Mutational analysis of an antibody Fv against a peptidoglycan binding-like domain

The target was a peptidoglycan binding-like domain-containing protein from Scytonemataceae.

Target sequence: MSTQAHPILKKGDHGPEVKRLQELLNQADRKKNFGNPPPLNADGEFGPNTETGVKNFQKFYGLTIDGVAGPKTWAKLEEVVR

Starting Fv, numbered sequentially along each chain: VH: QVQLQESGPGLVKPSETLSLTCTVSGFSLDGYAWHWVRQAPGKGLEWLGVITSPDSPIYNTPFTSRLTISVDTSKNQFSLKLSSVTAADTAVYYCARTKGFYFDHWGQGTLVTVSS VL: EIVLTQSPDFQSVTPKEKVTITCRASQSVGKNLHWYQQKPDQSPKLLIKHASTLQSGIPSRFSGSGSGTDFTLTINSLEAEDAATYYCQQASASSDTFGQGTKLEIK

Structure prediction before any mutation:
């Protein structure tokens, strides 16, 4: 069940992996879009909106609701968007 | 089939701690969010908080200083402790599960009366 | 905090009538708004998820609509068994919120 290794991302981080996270969160929401807030701006900046997006995803799938994109969150994201 | 069953004392004295356990059968705790919701007699539903396995609780704001929700994965249970109770905490307490953002399973509820 | 306000609080209704219950959110919840029915001495029962999707096993006389802040639950031809209290609910990362409830009684 392993996926390609990803960095652990949290509020305050930036860069292309943050942009990738934001894109995956938007894609997952579109597949399960049942009234979530407007899509994230995939700008590569892990701000409060991105943290809320991660927490919503974690709550939706019963993961630890910590707002941190760790290995379990990445694996579930990639599973859901596939 | 998923079943949720609340258990605990039905009577608690003022200023003491209300303690309840929800036993889950038919499914593992993993992959779902587990909630406590209460309903005072004749009143509406009030969400208390949620936990995910192994230990990630979020509490409704008015309860953050008094409420603890915890999980025991070895027993497939999650629990509620509400400290410093008053008569205002008299209610039917439900445990419930969400799949996504809506409650798809509820326990039958247990009445807890706060009285001397 | 998102507050859900239902209207009316109480309605006395006649069988076969169309009944409309509203739920207004204090800020947009998109379609993340769900409806429950609770009969006396019973646990709540999911009716409508995501504003408009009927839960499996729920009669087709129930329907939901809305998005953003304004939502409606409709019972198109009320039956006596529909006498109950109805709640709307939303979820977010930080909280879940219920409306105060709408009680329907049969005239």
């Amino acid at each position: 069940m392993s996926t390609q290794a990803h960095p652990i991302l949290k509020k305050g981080d930036h860069g292309p992996e943050v942009k990738r996270l934001q894109e995956l969160l938007n894609q997952a929401d579109r597949k399960k879009n049942f009234g979530n807030p407007p899509p994230l701006n995939a700008d590569g900046e892990f701000g409060p909106n991105t943290e809320t997006g991660v927490k919503n995803f974690q709550k939706f799938y019963g993961l630890t609701i910590d707002g941190v994109a760790g290995p379990k969150t990445w694996a579930k994201l990639e599973e859901v968007v596939r | 089939q998923v079943q949720l069953q609340e258990s605990g004392p039905g009577l608690v004295k003022p200023s003491e701690t209300l303690s309840l356990t929800c036993t889950v059968s038919g499914f593992s705790l993993d992959g779902y969010a587990w909630h406590w919701v209460r309903q005072a007699p004749g009143k509406g539903l009030e969400w208390l908080g949620v936990i995910t396995s192994p230990d990630s609780p979020i509490y409704n704001t008015p309860f953050t200083s008094r409420l603890t929700i915890s999980v025991d994965t070895s027993k497939n249970q999650f629990s509620l402790k509400l400290s410093s109770v008053t008569a205002a905490d008299t209610a039917v307490y439900y445990c419930a599960r969400t799949k996504g953002f809506y409650f798809d399973h509820w326990g039958q509820g247990t009445l807890v009366t706060v009285s001397s | 905090e998102i507050v859900l306000t239902q209207s009316p609080d109480f309605q006395s209704v006649t069988p076969k009538e169309k009944v409309t219950i509203t739920c207004r959110a204090s800020q947009s919840v998109g379609k993340n708004l769900h409806w429950y029915q609770q009969k006396p001495d019973q646990s709540p029962k999911l009716l409508i998820k995501h504003a408009s999707t009927l839960q499996s096993g729920i009669p087709s006389r129930f329907s939901g609509s809305g998005s953003g802040t304004d939502f409606t639950l409709t019972i198109n031809s009320l039956e006596a068994e529909d006498a109950a209290t109805y709640y709307c609910q939303q979820a977010s990362a930080s909280s879940d919120t219920f409306g105060q409830g709408t009680k329907l009684e049969i005239k």

All structures and binding effects described here were computed rather than measured.

The first candidate carried VH G100E, which was predicted to enhance affinity for the target. The original glycine, in CDR-H3, formed a backbone-to-backbone hydrogen bond with target F60. Glutamate preserved that bond and also packed against F60, while VL K31 gained contact with target N33. The side chain probably used surface that glycine had left uncovered, and this candidate became the baseline.

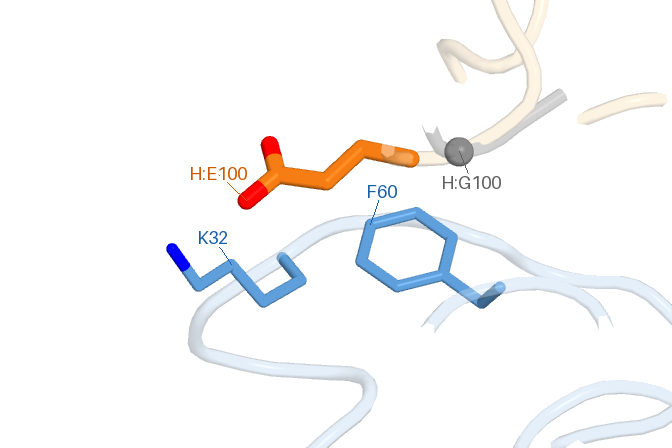
VH G100E is shown with the old residue in gray, the new side chain in orange, and target K32 and F60 in blue. Each close-up shows one of several predicted models, with close polar atoms joined by dashes; some don't hold up in repeat predictions, and the text doesn't count them.

With VH G31N, H35Q and F101I engineered into it, the Fv was predicted to be a looser partner. In CDR-H1, VH position 31 remained marginal and position 35 lost a faint contact with target K59. In CDR-H3, VH F101 had rested against target F34, N56, K59 and F60, whereas isoleucine reached only the two phenylalanines. Loss of the broad ring was a plausible cause, although the mutations were not separated.

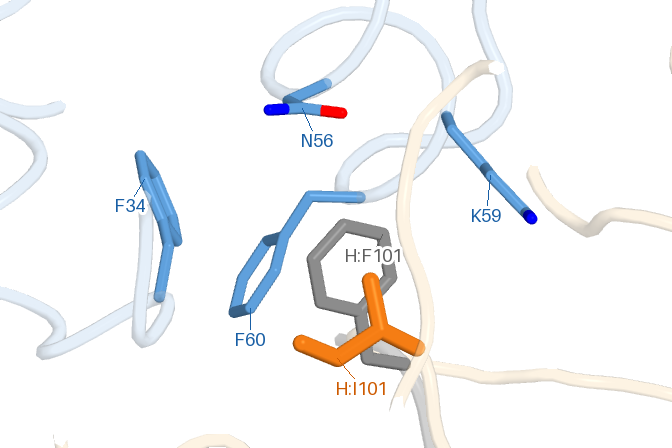
VH F101I is shown with target F34, N56, K59 and F60.

In modelled binding, the candidate with VH Y32H, T52N and P54T greatly underperformed the baseline. VH Y32 and P54 had only grazed the target, but VH T52, in CDR-H2, had packed against target G62, L63 and I65 and hydrogen-bonded to the L63 backbone. Asparagine may have disturbed this fit, but no reliable complex emerged to show it.

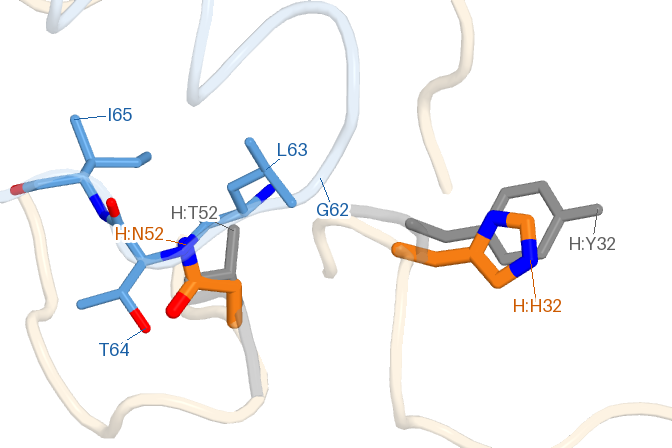
VH T52N and Y32H are overlaid on the earlier pose beside target G62, L63, T64 and I65.

Grafting VL A93P onto the baseline loosened its predicted grip. The CDR-L3 alanine had contacted target K55 and N56, and its backbone hydrogen-bonded to N56. Proline kept only the N56 packing. Its ring removes the amide hydrogen and restricts the backbone, either of which could have cost the bond.

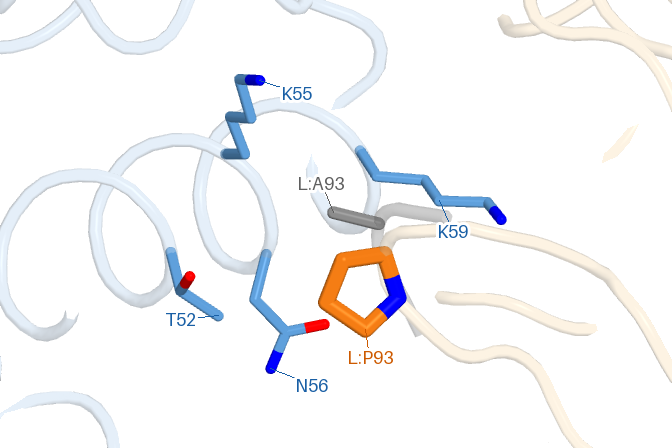
VL A93P is shown with target T52, K55, N56 and K59.

In the computed comparison, VH T52S, S53N and I58L together seemed to hurt binding. Within CDR-H2, position 53 stayed peripheral and leucine still contacted target I65. Serine retained the hydrogen bond to the target L63 backbone but lost the packing against G62, L63 and I65, suggesting a role for the threonine methyl group.

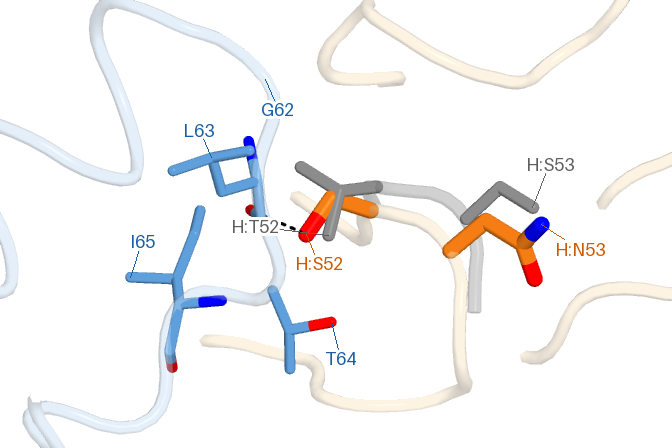
VH T52S and S53N are shown with target G62, L63, T64 and I65.

With VH F101L alone, affinity was expected to fall. Leucine still met target F34, K59 and F60, but neither it nor VL A93 now packed against target N56. Hydrophobicity was apparently insufficient without the reach and flat face of phenylalanine.

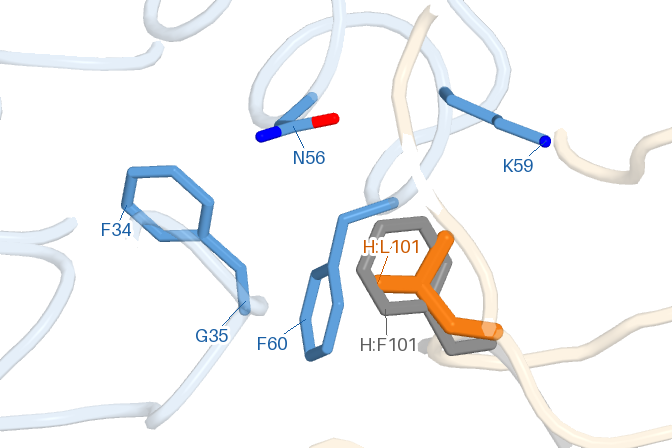
VH F101L is shown with target F34, N56, K59 and F60.

The combination of VH F101Y with VL H50W and A91W was predicted to reduce affinity sharply. VL H50, in CDR-L2, had shared target F60 with VH F101, and VL A91, in CDR-L3, had brushed target K59. Enlarging all three residues may have crowded this patch, but the complex was too uncertain to interpret.

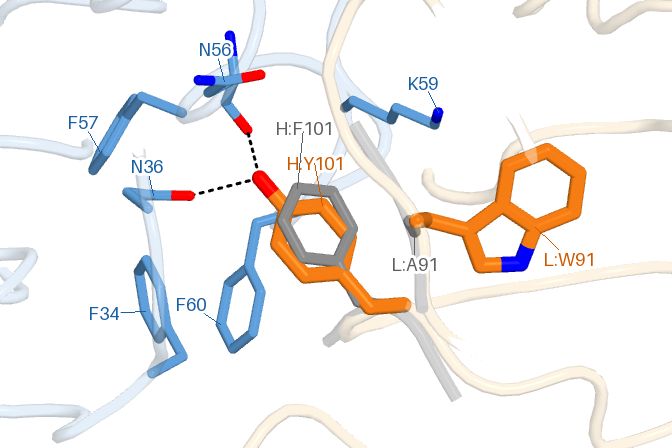
VH F101Y and VL A91W are shown with target F34, N56, K59 and F60.

Introducing VH T52S and S56R with VL S95A made the Fv a looser partner in the prediction. VH S52 kept the target L63 hydrogen bond but packed only against I65. Arginine, also in CDR-H2, exchanged a hydrogen bond to the target I65 backbone for packing against T64 and D66. VL position 95 remained marginal, and VL A93 lost its packing against target N56. The new contacts apparently did not offset these losses.

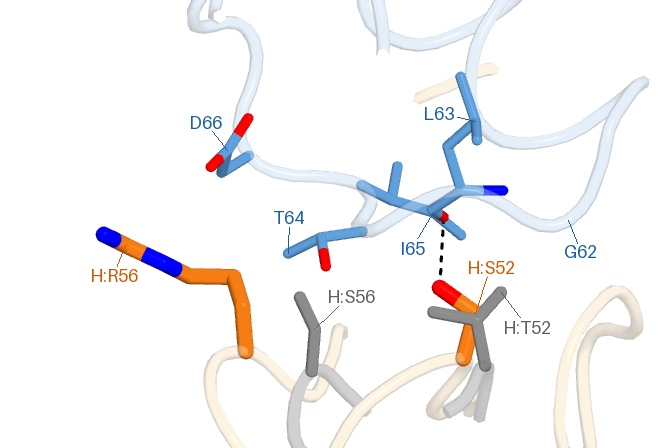
VH T52S and S56R are shown with target G62, L63, T64, I65 and D66.

The computed binding of VH F101Y with VL S92T and A93P fell far short of the baseline. The original VL residues had made backbone hydrogen bonds to target K59 and N56, respectively, both of which VH F101 also touched. The mutations thus converged on one helix, but without a dependable pose their contributions could not be resolved.

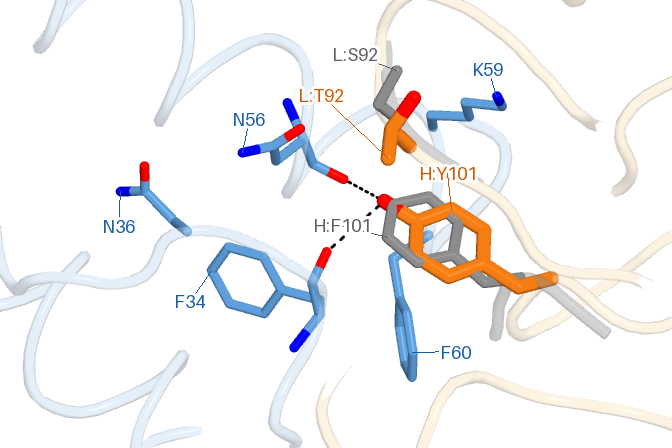
VH F101Y and VL S92T are shown with target F34, N56, K59 and F60.

Placing VH F101Y alone on the baseline greatly loosened its modelled grip. Tyrosine retained packing against target N56, K59 and F60 and added a hydrogen bond to the N56 backbone, but lost F34. Accommodating the hydroxyl may have drawn the ring away from that aromatic partner. This mutation could therefore account for much of the loss in both earlier candidates that contained it.

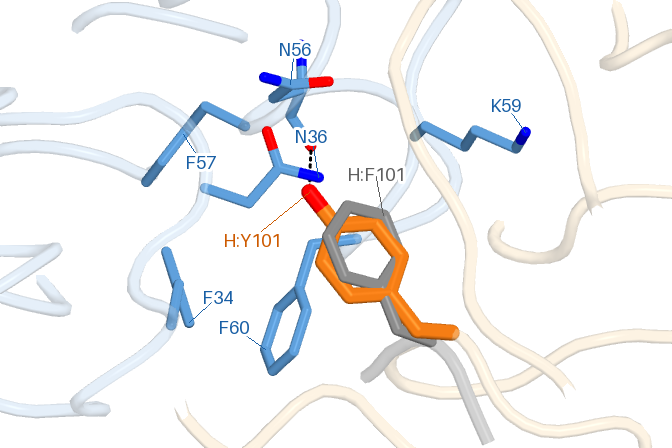
VH F101Y is shown with target F34, N56, K59 and F60.

By computation, VH K99T seemed to help binding. The CDR-H3 lysine had made no persistent contact, and threonine only brushed target F60, so direct contacts did not explain the gain. A shorter, uncharged residue may have settled the loop or eased repulsion from target lysines. The mutation joined VH G100E in the baseline.

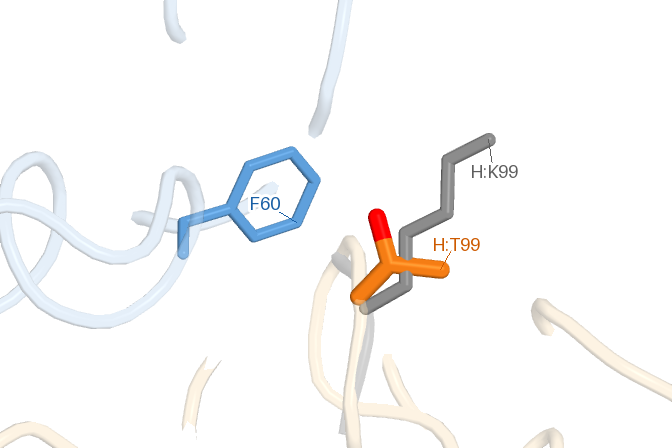
VH K99T is shown with target F60.

When the binder carried VH S53L, S56F and F101Q, its affinity was expected to fall steeply. Leucine hydrogen-bonded to target T64 through its backbone, and the new phenylalanine turned light contacts into packing against target T64, I65 and D66. Glutamine, however, retained only target F60, giving up F34, N56 and K59. A polar side chain in this aromatic site was the likeliest, though unisolated, cause.

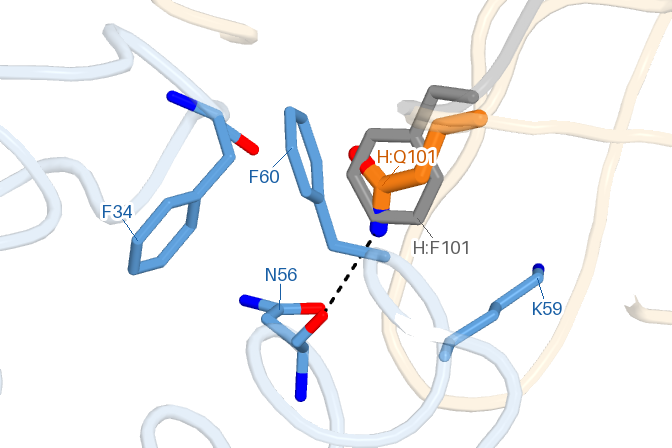
VH F101Q is shown with target F34, N56, K59 and F60.

VH F101L, now on the baseline containing VH K99T, was predicted to be a strongly affinity-reducing mutation. Leucine again missed target N56. In addition, VL A93 lost its packing against target K55 and N56, and VH E100 lost a salt bridge to target K32 that was present in this baseline. The ring thus appeared to support neighbouring contacts as well as its own.

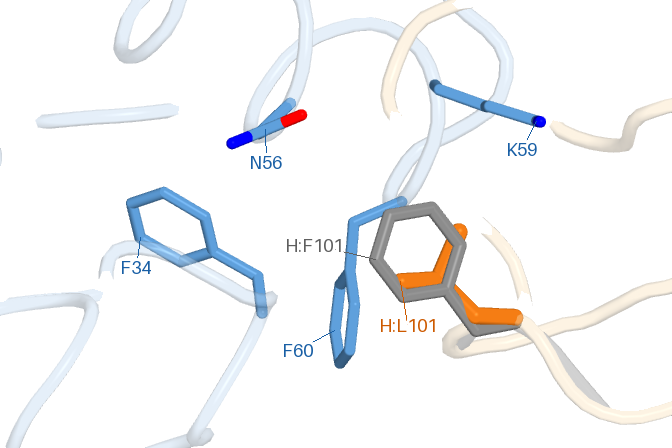
VH F101L is shown among target F34, N56, K59 and F60.

Engineering in VH G31Q, S53R and E100R gave a much looser predicted partner. The Fv adopted a different pose, in which glutamine reached target K31 and K32, and VH position 53 exchanged its hydrogen bond to target T64 for a backbone bond to Y61. VH R100 lost the target K32 salt bridge and both interactions with F60, bonding backbone-to-backbone with F34 instead. Charge reversal near a lysine may have driven the rearrangement, although the other mutations could have contributed.

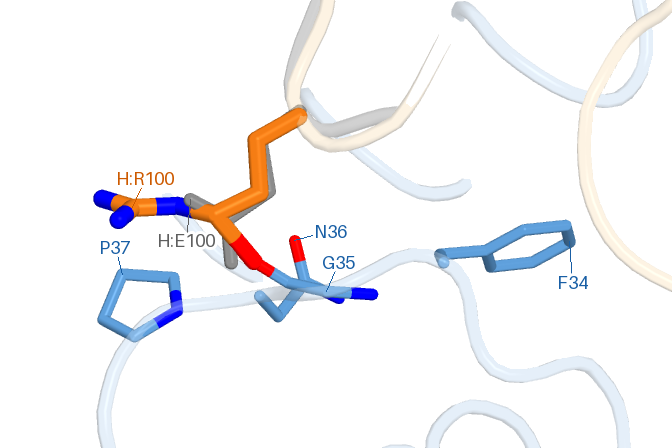
VH E100R is shown near target F34, G35, N36 and P37, with the earlier binder overlaid on the new pose.

In predicted binding, VH A33L and P54E with VL A93P outperformed the baseline, and all three were carried forward. In CDR-H1, where alanine had scarcely reached the target, leucine packed against target K59, G62 and I65. In CDR-H2, glutamate replaced an unengaged proline, hydrogen-bonding to target T64 and forming a salt bridge with K72. VH T52 traded its target L63 bond and its G62 and I65 packing for a hydrogen bond to T64.

VL P93 again lacked the hydrogen bond to target N56, but here packed against both K55 and N56, while VL A91 gained packing against target K59. Because VL A93P alone had been unfavourable on an earlier baseline, the VH mutations probably supplied the gain, although neither was examined separately.

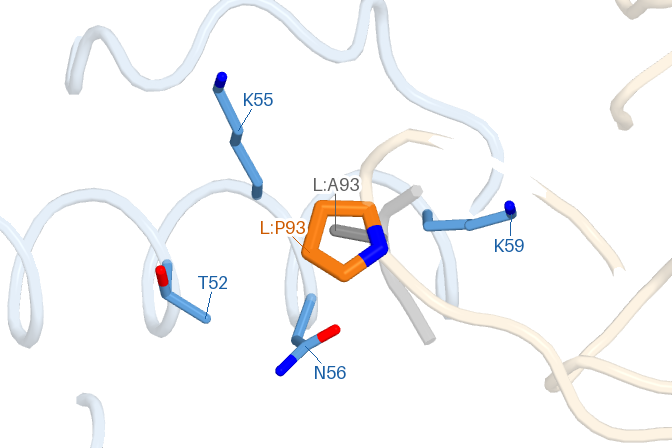
VL A93P is shown beside target T52, K55, N56 and K59.

Grafting VH E100L onto this baseline greatly weakened its computed grip. Leucine packed against target F34, N56 and F60, but the backbone bond to F60 disappeared and the pose shifted. VH L33, VH T52 and VL K31 lost their contacts with target I65, T64 and N33, respectively. The hydrophobic side chain may have sought the aromatic patch at the expense of the wider fit.

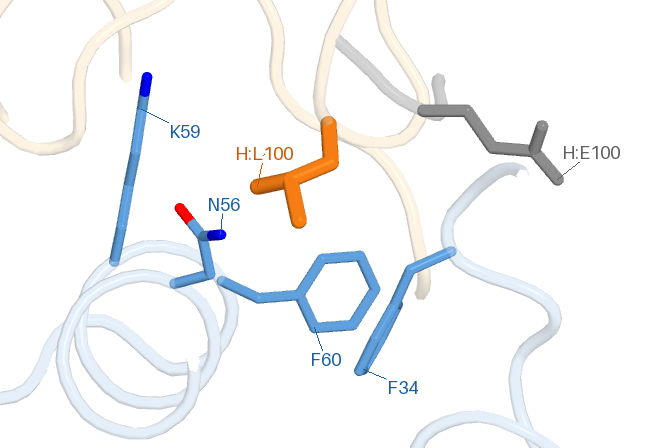
VH E100L is shown near target F34, N56, K59 and F60, with the earlier binder overlaid on the new pose.

Modelled alone, VH S56F seemed to hurt binding severely. Serine had only grazed target T64, and the candidate could not be placed reliably, so contacts offered no explanation. The result suggested that this mutation might also have contributed to the earlier loss alongside VH F101Q.

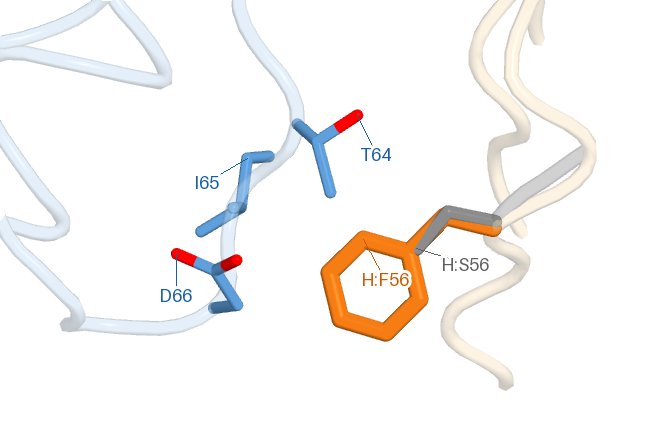
VH S56F is overlaid on the earlier pose beside target T64, I65 and D66.

The best design combined VH A33L, P54E, K99T and G100E with VL A93P. It was predicted to bind far better than the starting Fv, with a confidently modelled interface.

Final sequence: VH: QVQLQESGPGLVKPSETLSLTCTVSGFSLDGYLWHWVRQAPGKGLEWLGVITSEDSPIYNTPFTSRLTISVDTSKNQFSLKLSSVTAADTAVYYCARTTEFYFDHWGQGTLVTVSS VL: EIVLTQSPDFQSVTPKEKVTITCRASQSVGKNLHWYQQKPDQSPKLLIKHASTLQSGIPSRFSGSGSGTDFTLTINSLEAEDAATYYCQQASPSSDTFGQGTKLEIK

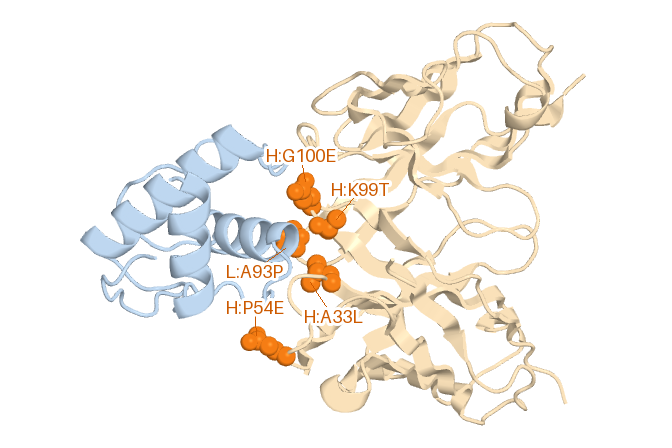
The final complex is shown with the target in pale blue, the binder in pale orange and the mutated side chains as orange spheres.

Overall, the predictions favoured a binder that engaged both the target helix bearing K55, N56, K59 and F60 and the following loop from G62 to I65. The clearest preference was for phenylalanine at VH 101, spanning the helix and target F34. Beside it, glutamate was favoured at VH 100, with its backbone bonded to target F60, and threonine was preferred to lysine at VH 99. CDR-L3 held target K59 through the acidic VL D96, the backbones of VL S92 and S95, and the small VL A91. Along the loop, the best arrangement placed the aliphatic VH L33 and I58 against target I65 and the polar VH T52 and E54 at target T64, with the glutamate also pairing with target K72.

The predictions argued against aliphatic or more polar replacements for VH F101, even tyrosine, and against leucine at VH 100 or phenylalanine at VH 56. Arginine at VH 100, replacement of VH T52 and tryptophans at VL 50 and 91 were disfavoured only as parts of combinations, while proline at VL 93 was acceptable only alongside the VH 33 and 54 mutations. Added contacts tended not to help when they disturbed the fit of CDR-H3 around target F34 and F60.